Substitutions in an antibody Fv modelled against ribonuclease VapC

The target was ribonuclease VapC from Pseudonocardiaceae.

Target sequence: MIESVVDSSAILELFTAAQPSRGLRTRFLASGNAAPALLDAEVAHVLRRMARRGELSEQDAHDTLMDIRDSPISRSPHQPLVPRVWELRGSVTAYDAMYIALAEALDVPLLTCDAKLAGSNGHNAKIELFAQD

Starting Fv, with VH and VL each numbered sequentially: VH: QVQLVQSGAEVKKPGSSVKVSCKASGGTFKVRFIHWVRQAPGQGLEWMGGIFFRILYADYNQRFKGRVTITADESTSTAYMELSSLRSEDTAVYYCARVVYSGNGNQVLLYWGQGTLVTVSS VL: DIVMTQTPLSLSVTPGQPASISCRSSQSLLTIFGVNLLHWYLQKPGQSPQLLIYFASTRASGVPDRFSGSGSGTDFTLKISRVEAEDVGVYYCMQDFQKPYTFGQGTKLEIK

Computed backbone of the complex, before any changes:
């Protein structure tokens, strides 16, 4: 059963941090997690940037992306979320709105390490913020 | 040089538990995913499950549901497989194997531990 | 579960002669990107399994070119062009197309 939505910041904390937030790891492992399919593009973008900056080797970035692809995160198509994303356009970016809309639709919390997203308004999603390690 | 070194052979009584360790060595070696495979005497290979080290997520063959627990300690690069409620049929060599990703992104079980014999007898 | 069926289960070969082992899966192992998730392992007497062939036809590093794999979908073959004494052991095919991952029964290769 899906009990939370996770964003790219939470997933990157889990897969790239030297010591991931224990609270986040415990929360993630307690139940099923979902994300918009967009998750995979976002994590690929960040991992590419980390590798270019020398924060990860190219091999580690590749392998981490494959790990995230194979991880137990249920991916949701975007089409059913689009009307709500548009309604939220005055409050949040379309990228953030995909995660928010999914969390609202499933009536579950959105897990994030992004304080800006956690402080967002104009929507009905419950957002749980985790400190980065 | 990448190596997987397993704990030593064990003799157990029916109804007890066994915990086999698998330590990845090589200094800066980063363990990502470890699988467990067993082989009963004179029989073939049987996948038991595996663990993602980064998130400590274990996945299991349903055949062992409720009896196997796979864990890991990322700080020591060590995976563990615990099998409970042992029966004589669980007498086997237990292997760990490390995943690598090929250039096309698919998994390959390239590195294998030396195996750990677990004998279950009354 | 995907059932992996090997034939023969035992094979006795004169040194220098070819050997052929068949593996059939109960469903296709071919991904939409054209990769067969079928692998071959050799377990020499008293040793851990070692990878010979992955993705049906790609030789693992250090594997002699007398070993070759072929096939697609549900039917796969491992061939040894000229059997040598060091090739003795049990050969397994394995699929990781879907969980649970499964192995064939094994083919024991012996020298006459």
């Amino acid at each position: 059963m899906i009990e939370s939505v996770v964003d790219s910041s939470a997933i990157l904390e889990l897969f790239t941090a030297a010591q991931p937030s224990r609270g986040l790891r415990t929360r993630f492992l307690a139940s099923g997690n979902a994300a918009p399919a967009l998750l995979d593009a976002e994590v690929a973008h960040v991992l590419r940037r980390m590798a270019r900056r020398g924060e990860l080797s190219e091999q580690d970035a590749h392998d981490t992306l494959m790990d995230i692809r194979d991880s137990p995160i249920s991916r949701s198509p975007h089409q059913p979320l689009v009307p709500r994303v548009w309604e939220l356009r005055g409050s949040v970016t379309a990228y953030d709105a995909m995660y928010i809309a999914l969390a609202e639709a499933l009536d579950v919390p959105l897990l994030t390490c992004d304080a800006k997203l956690a402080g967002s308004n104009g929507h009905n999603a419950k957002i749980e913020l985790f400190a980065q390690d | 040089q990448v190596q997987l070194v397993q704990s030593g052979a064990e003799v157990k009584k029916p109804g007890s538990s066994v915990k086999v360790s698998c330590k990845a060595s090589g200094g800066t070696f980063k363990v990502r995913f470890i699988h467990w495979v067993r082989q009963a005497p004179g029989q073939g290979l049987e996948w038991m499950g595996g663990i993602f080290f980064r998130i400590l997520y274990a996945d299991y063959n349903q055949r062992f549901k409720g009896r196997v627990t796979i864990t890991a300690d990322e700080s020591t690069s060590t995976a563990y497989m615990e099998l409970s409620s042992l029966r004589s049929e669980d007498t086997a060599v237990y292997y760990c194997a490390r995943v690598v990703y090929s250039g096309n992104g698919n998994q390959v079980l390239l590195y294998w531990g030396q195996g750990t014999l677990v004998t279950v007898s009354s | 579960d995907i059932v992996m069926t090997q034939t023969p289960l035992s094979l006795s070969v004169t040194p220098g002669q070819p050997a052929s082992i068949s593996c059939r899966s109960s469903q296709s192992l071919l991904t939409i990107f054209g990769v067969n998730l079928l692998h071959w392992y050799l377990q020499k007497p008293g040793q851990s399994p070692q990878l010979l062939i992955y993705f049906a036809s790609t030789r693992a590093s250090g594997v002699p070119d007398r070993f070759s794999g072929s096939g697609s979908g549900t039917d796969f073959t491992l061939k040894i062009s000229r059997v040598e004494a060091e090739d003795v052991g049990v050969y397994y095919c394995m699929q990781d197309f879907q969980k649970p991952y499964t192995f064939g029964q094994g083919t024991k290769l012996e020298i006459k």

All structures and outcomes described here were computational predictions, and none was measured in the laboratory.

(1) The VH I55T+Y57F variant was predicted to bind far less strongly than the starting design, which served as the initial reference. In that design, VH Ile55 of CDR-H2 rested against target Phe15, and VH Tyr57 against target Leu29 and Pro72. The variant could not be placed reliably on the target. A smaller, more polar threonine may have suited this nonpolar surface poorly, but the comparison did not separate the two substitutions.

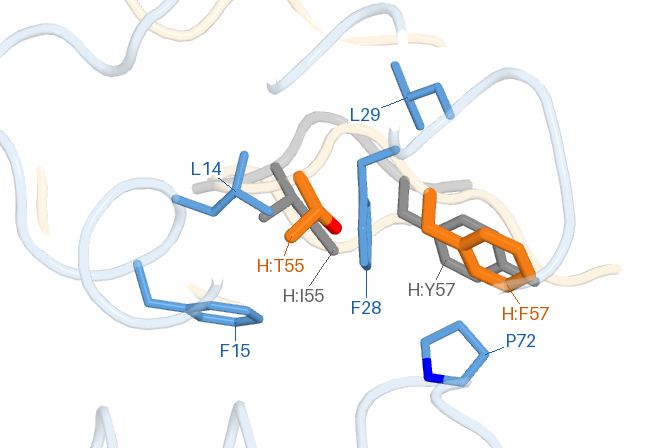
VH I55T+Y57F near target Leu14, Phe15, Phe28, Leu29 and Pro72, with old side chains in gray, new ones in orange and target residues in blue. Here and below, any dashes link polar atoms that lie close in one sampled model; only those that persist from model to model count as bonds in the text.

(2) With VH R32F introduced, predicted affinity fell. VH Arg32, in CDR-H1, had lain against target Asp63, hydrogen-bonded to Thr64 and formed a salt bridge with Asp67. No dependable binding mode emerged for the variant, plausibly because phenylalanine offered this acidic patch neither a positive charge nor a side-chain hydrogen-bond donor.

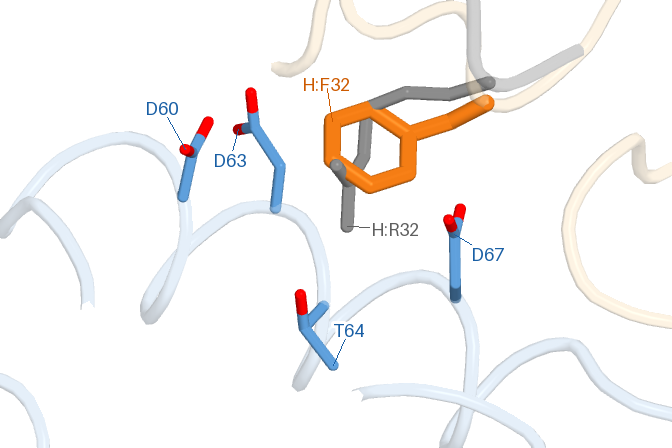
VH R32F beside target Asp60, Asp63, Thr64 and Asp67.

(3) For VH F52W+S102L, the computed consequence for complex formation was a large loss. VH Phe52 of CDR-H2 had packed against target Asp70, whereas VH Ser102 of CDR-H3 only grazed target His62. Both replacements added bulk and may have crowded the interface, although the variant's placement was uncertain and neither could be blamed individually.

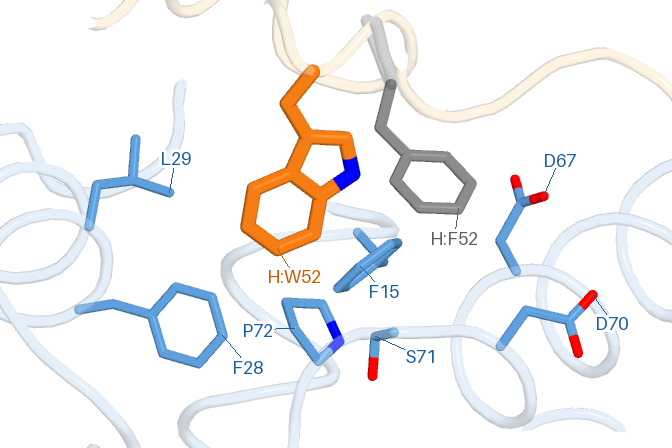
VH F52W among target Phe15, Phe28, Leu29, Asp67, Asp70, Ser71 and Pro72.

(4) The VH G103A+G105F variant was expected to bind much more weakly than the reference. Of these CDR-H3 glycines, Gly103 had no persistent target contact, while Gly105 hydrogen-bonded through its backbone to target Arg69. Glycine permits backbone conformations that other residues disfavor, so either substitution might have distorted the loop, but there was no reliable model of the complex to confirm this.

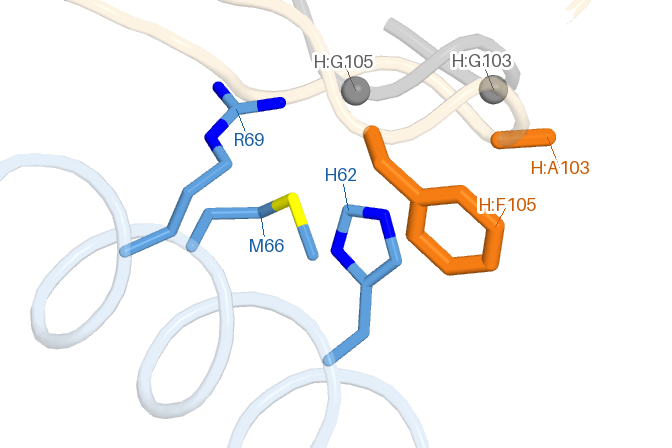
VH G103A+G105F near target His62, Met66 and Arg69.

(5) On introduction of VH G105D alone, modelled affinity dropped sharply. The reference's backbone hydrogen bond to target Arg69 gave way to a complex with no well-defined arrangement. Although aspartate could in principle pair with that arginine, the result suggested that the small size or conformational freedom of glycine mattered more.

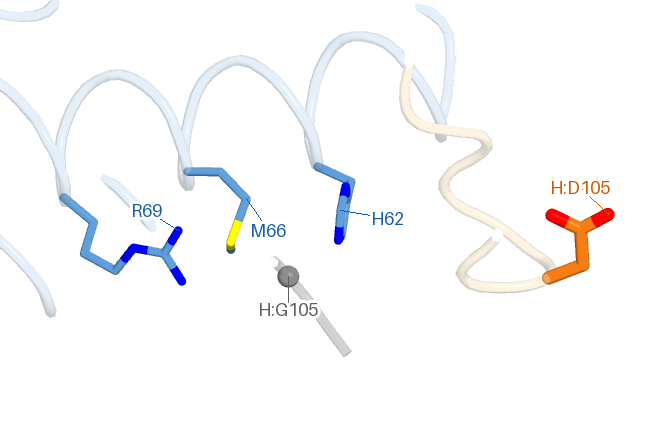
VH G105D laid onto the reference pose, with target His62, Met66 and Arg69.

(6) The predicted consequence of VH F52M was a large gain in binding. Where phenylalanine had contacted target Asp70, methionine fitted against target Phe15, Asp67, Asp70 and Ser71. Nearby, VH Ile55 gained contact with target Phe28, although VH Tyr57 lost contact with target Leu29. A flexible, unbranched nonpolar side chain probably followed this surface better than a rigid ring. This variant became the reference.

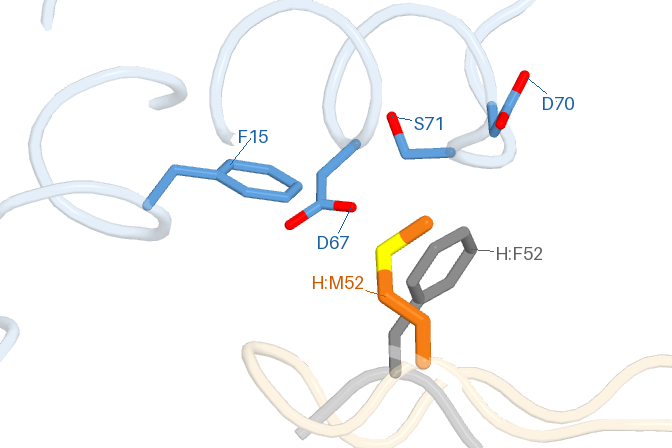
VH F52M with target Phe15, Asp67, Asp70 and Ser71.

(7) The VH G105L variant was computed to bind less strongly than the new reference. Leucine merely brushed target Arg69, without the backbone hydrogen bond made by glycine. VH Arg32 lost a salt bridge to target Asp60, and VH Arg54 exchanged hydrogen bonds to the backbone of target Leu14 and Ala17 for bonding and packing with Thr64. VH Phe33 gained contact with target Asp70. These scattered changes suggested that a side chain at VH position 105 altered how the Fv was seated.

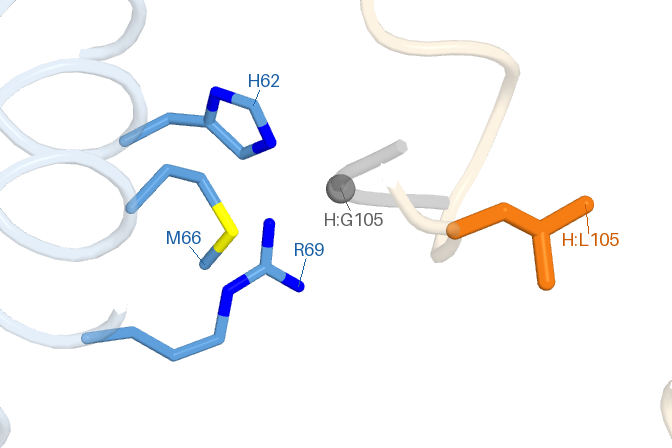
VH G105L beside target His62, Met66 and Arg69.

(8) With VH R54L+I55F in place, predicted affinity fell steeply. In CDR-H2, VH Arg54 had hydrogen-bonded to the backbone of target Leu14, Phe15 and Ala17 while lying against Phe15, and VH Ile55 had contacted target Phe15 and Phe28. The variant had no trustworthy bound structure. Leucine could not supply arginine's hydrogen bonds, and phenylalanine may have been too bulky, but their contributions were unresolved.

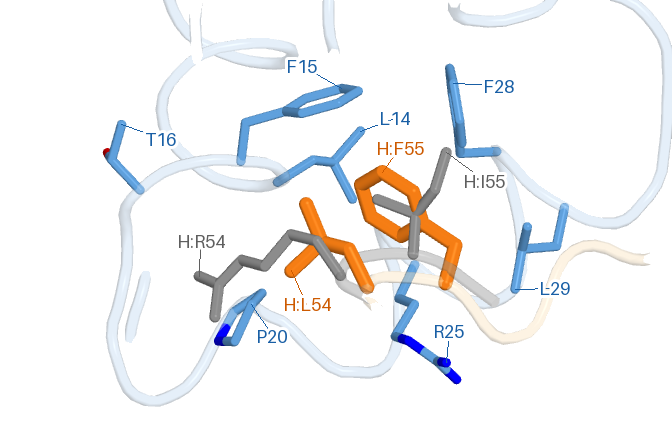
VH R54L+I55F near target Leu14, Phe15, Thr16, Pro20, Arg25, Phe28 and Leu29.

(9) For VH R54S+Y57R, the modelled effect on complex formation was a large loss. The substitutions removed both the arginine that bonded to the target backbone and the tyrosine that lay on target Pro72, and the variant's orientation remained uncertain. Serine was probably too short to reach the same backbone groups, and a charge at VH position 57 may have suited its nonpolar surroundings poorly. Either could have accounted for the result.

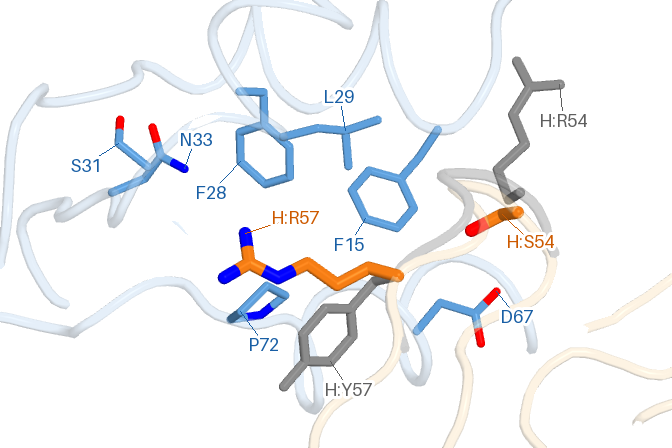
VH R54S+Y57R with target Phe15, Phe28, Leu29, Ser31, Asn33, Asp67 and Pro72.

(10) The VH Q107K + VL F33T variant was predicted to bind more strongly than the reference. In CDR-H3, the hydrogen bond from VH Gln107 to target Asp70 became a salt bridge from lysine. VL position 33, in CDR-L1, made no consistent target contact before or after. The new charge pair was the likelier explanation, although it was not tested alone. Both substitutions joined VH F52M in the reference.

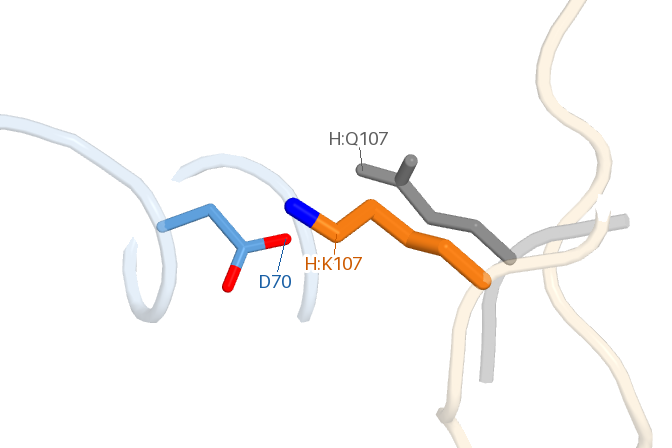
VH Q107K beside target Asp70.

(11) After VH R32Y was introduced, computed affinity declined. In the current reference, VH Arg32 formed salt bridges with target Asp60, Asp63 and Asp67, whereas tyrosine only packed against and hydrogen-bonded to Asp63. VH Arg54 also shifted from the backbone of target Leu14 and Ala17 toward Thr64 and Asp67. Together with VH R32F, this implied that a neutral ring, even with a hydroxyl group, was a poor replacement for positive charge among these aspartates.

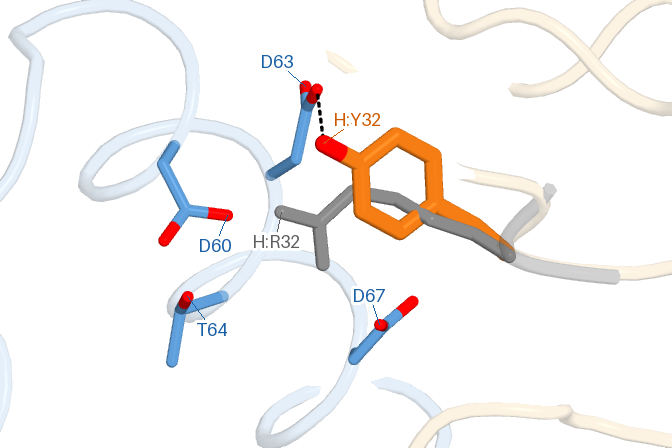
VH R32Y with target Asp60, Asp63, Thr64 and Asp67.

(12) The expected consequence of VH M52K was a large loss of binding. Methionine's packing against target Phe15, Asp67, Asp70 and Ser71 was replaced by a hydrogen bond to the Asp70 backbone. VH Arg32 gained a hydrogen bond to target Thr64, but VH Lys107 came close to the similarly charged target Arg69. Despite the neighboring aspartates, VH position 52 appeared to need nonpolar packing as well as flexibility.

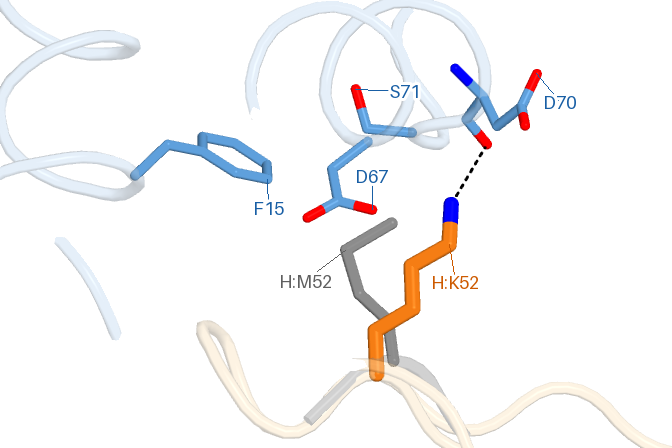
VH M52K among target Phe15, Asp67, Asp70 and Ser71.

(13) The VH Y101K+G105K variant was modelled as binding less strongly than the reference. VH Tyr101, in CDR-H3, had lain across target Asp63, Met66 and Asp67 and hydrogen-bonded to Asp67, while VH Gly105 had bonded to target Arg69. Neither lysine maintained a target contact. VH Arg32 also lost its salt bridges to target Asp60 and Asp63, and VH Arg54 traded its bond to target Leu14 for contacts with Thor64 and Asp67. Added positive charge thus seemed insufficient to replace specific interactions, though the cost of each substitution was unknown.

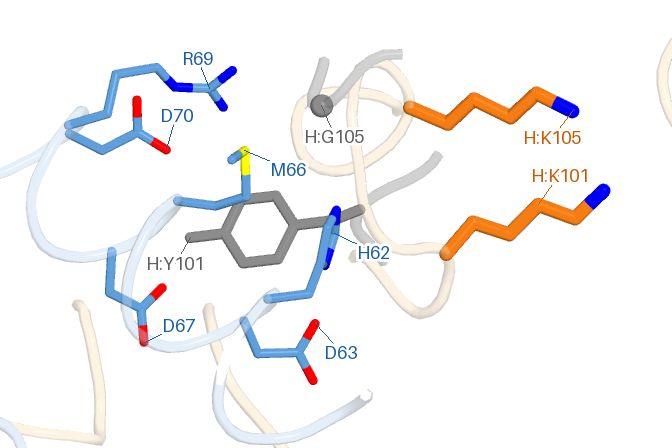
VH Y101K+G105K near target His62, Asp63, Met66, Asp67, Arg69 and Asp70.

(14) With VH Y57F introduced alone, predicted affinity held about steady. Phenylalanine contacted target Leu29 and Pro72, as tyrosine did in the current reference, and VH Phe29 gained contact with target Gln59. The hydroxyl group therefore appeared dispensable. This pointed to VH I55T as the more damaging part of variant 1, although the backgrounds differed. Tyrosine was retained.

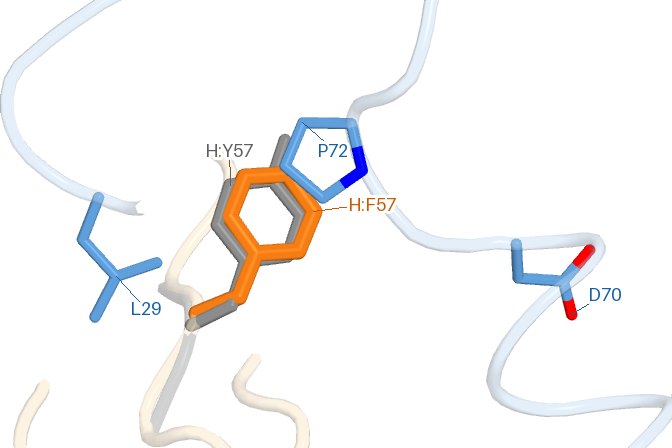
VH Y57F beside target Leu29, Asp70 and Pro72.

(15) VH K30Y made no appreciable difference to computed complex formation. VH Lys30, in CDR-H1, had formed a salt bridge with target Asp60, whereas tyrosine found no stable partner. The hydrogen bond from VH Arg54 to the backbone of target Leu14 also disappeared. The lysine's salt bridge seemed to contribute little, perhaps because VH Arg32 engaged the same aspartate. The substitution was not carried forward.

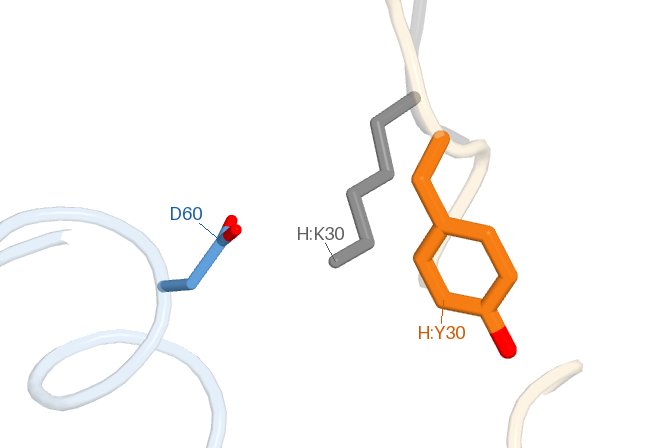
VH K30Y near target Asp60.

(16) The VL K99R variant was predicted to bind about as strongly as the reference. Neither side chain at this CDR-L3 position made lasting contact with the target, although VH Phe29 came to rest against target Gln59. The result was consistent with a charge-preserving exchange outside the contact surface, and the reference was kept.

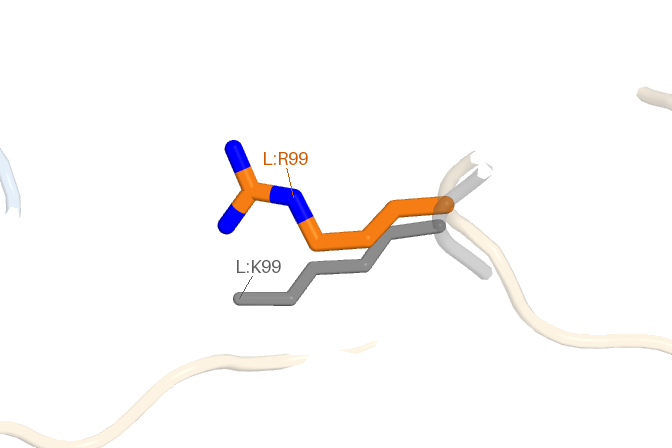
VL K99R, with no target residue near enough to be drawn.

(17) With VH F33Q introduced, predicted affinity rose. VH Phe33, in CDR-H1, had only skimmed target Asp67 and Asp70, whereas glutamine hydrogen-bonded to Asp70. VH Lys107 gained packing against the same aspartate, while VH Arg54 lost its bond to the backbone of target Leu14. An amide able to donate a hydrogen bond probably suited this acidic surface better than a loosely engaged ring. The substitution was retained.

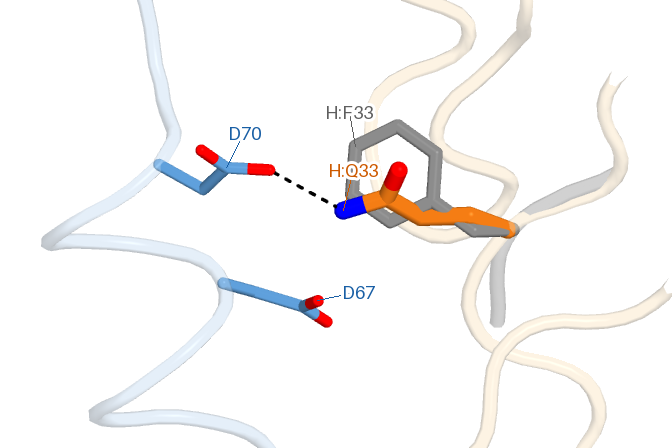
VH F33Q beside target Asp67 and Asp70.

Variant 17 was the best design overall, combining VH F33Q+F52M+Q107K with VL F33T. It was predicted to bind far more strongly than the starting Fv, and its interface was modelled with confidence.

Final sequence: VH: QVQLVQSGAEVKKPGSSVKVSCKASGGTFKVRQIHWVRQAPGQGLEWMGGIMFRILYADYNQRFKGRVTITADESTSTAYMELSSLRSEDTAVYYCARVVYSGNGNKVLLYWGQGTLVTVSS VL: DIVMTQTPLSLSVTPGQPASISCRSSQSLLTITGVNLLHWYLQKPGQSPQLLIYFASTRASGVPDRFSGSGSGTDFTLKISRVEAEDVGVYYCMQDFQKPYTFGQGTKLEIK

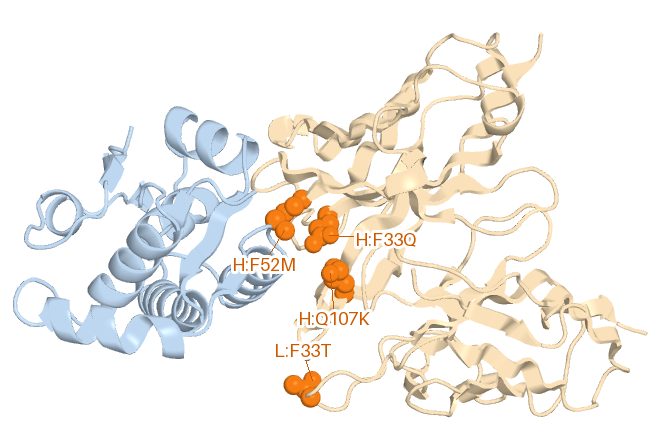
The whole final complex, with the target in pale blue, the binder in pale orange and side chains that differ from the start as orange spheres.

Taken together, the predictions favored a VH-dominated interface that met the target's helical aspartates with well-placed cationic and polar groups. These were arginine at VH 32 for target Asp60, Asp63 and Asp67, glutamine at VH 33 for target Asp70, and probably lysine at VH 107 for that same aspartate. On the adjoining surface, the strongest preference was for flexible, nonpolar methionine at VH 52, spanning target Phe15, Asp67, Asp70 and Ser71. Either tyrosine or phenylalanine served at VH 57, against target Leu29 and Pro72. Glycine was favored at VH 105, where its backbone bonded to target Arg69. Paired substitutions gave less direct support for keeping VH Arg54 as a donor to the backbone of target Phe15 and Ala17, VH Ile55 against target Leu14, Phe15 and Phe28, and VH Tyr101 across target Asp63, Met66 and Asp67.

The predictions tolerated the exchanges at VH 30 and VL 99, but disfavored aromatic residues at VH 32, phenylalanine or lysine at VH 52, and every variant that replaced VH Gly105. They also argued against adding lysine merely because the site was acidic, since positive charge was disfavored where it displaced close packing or an established hydrogen bond without forming a salt bridge.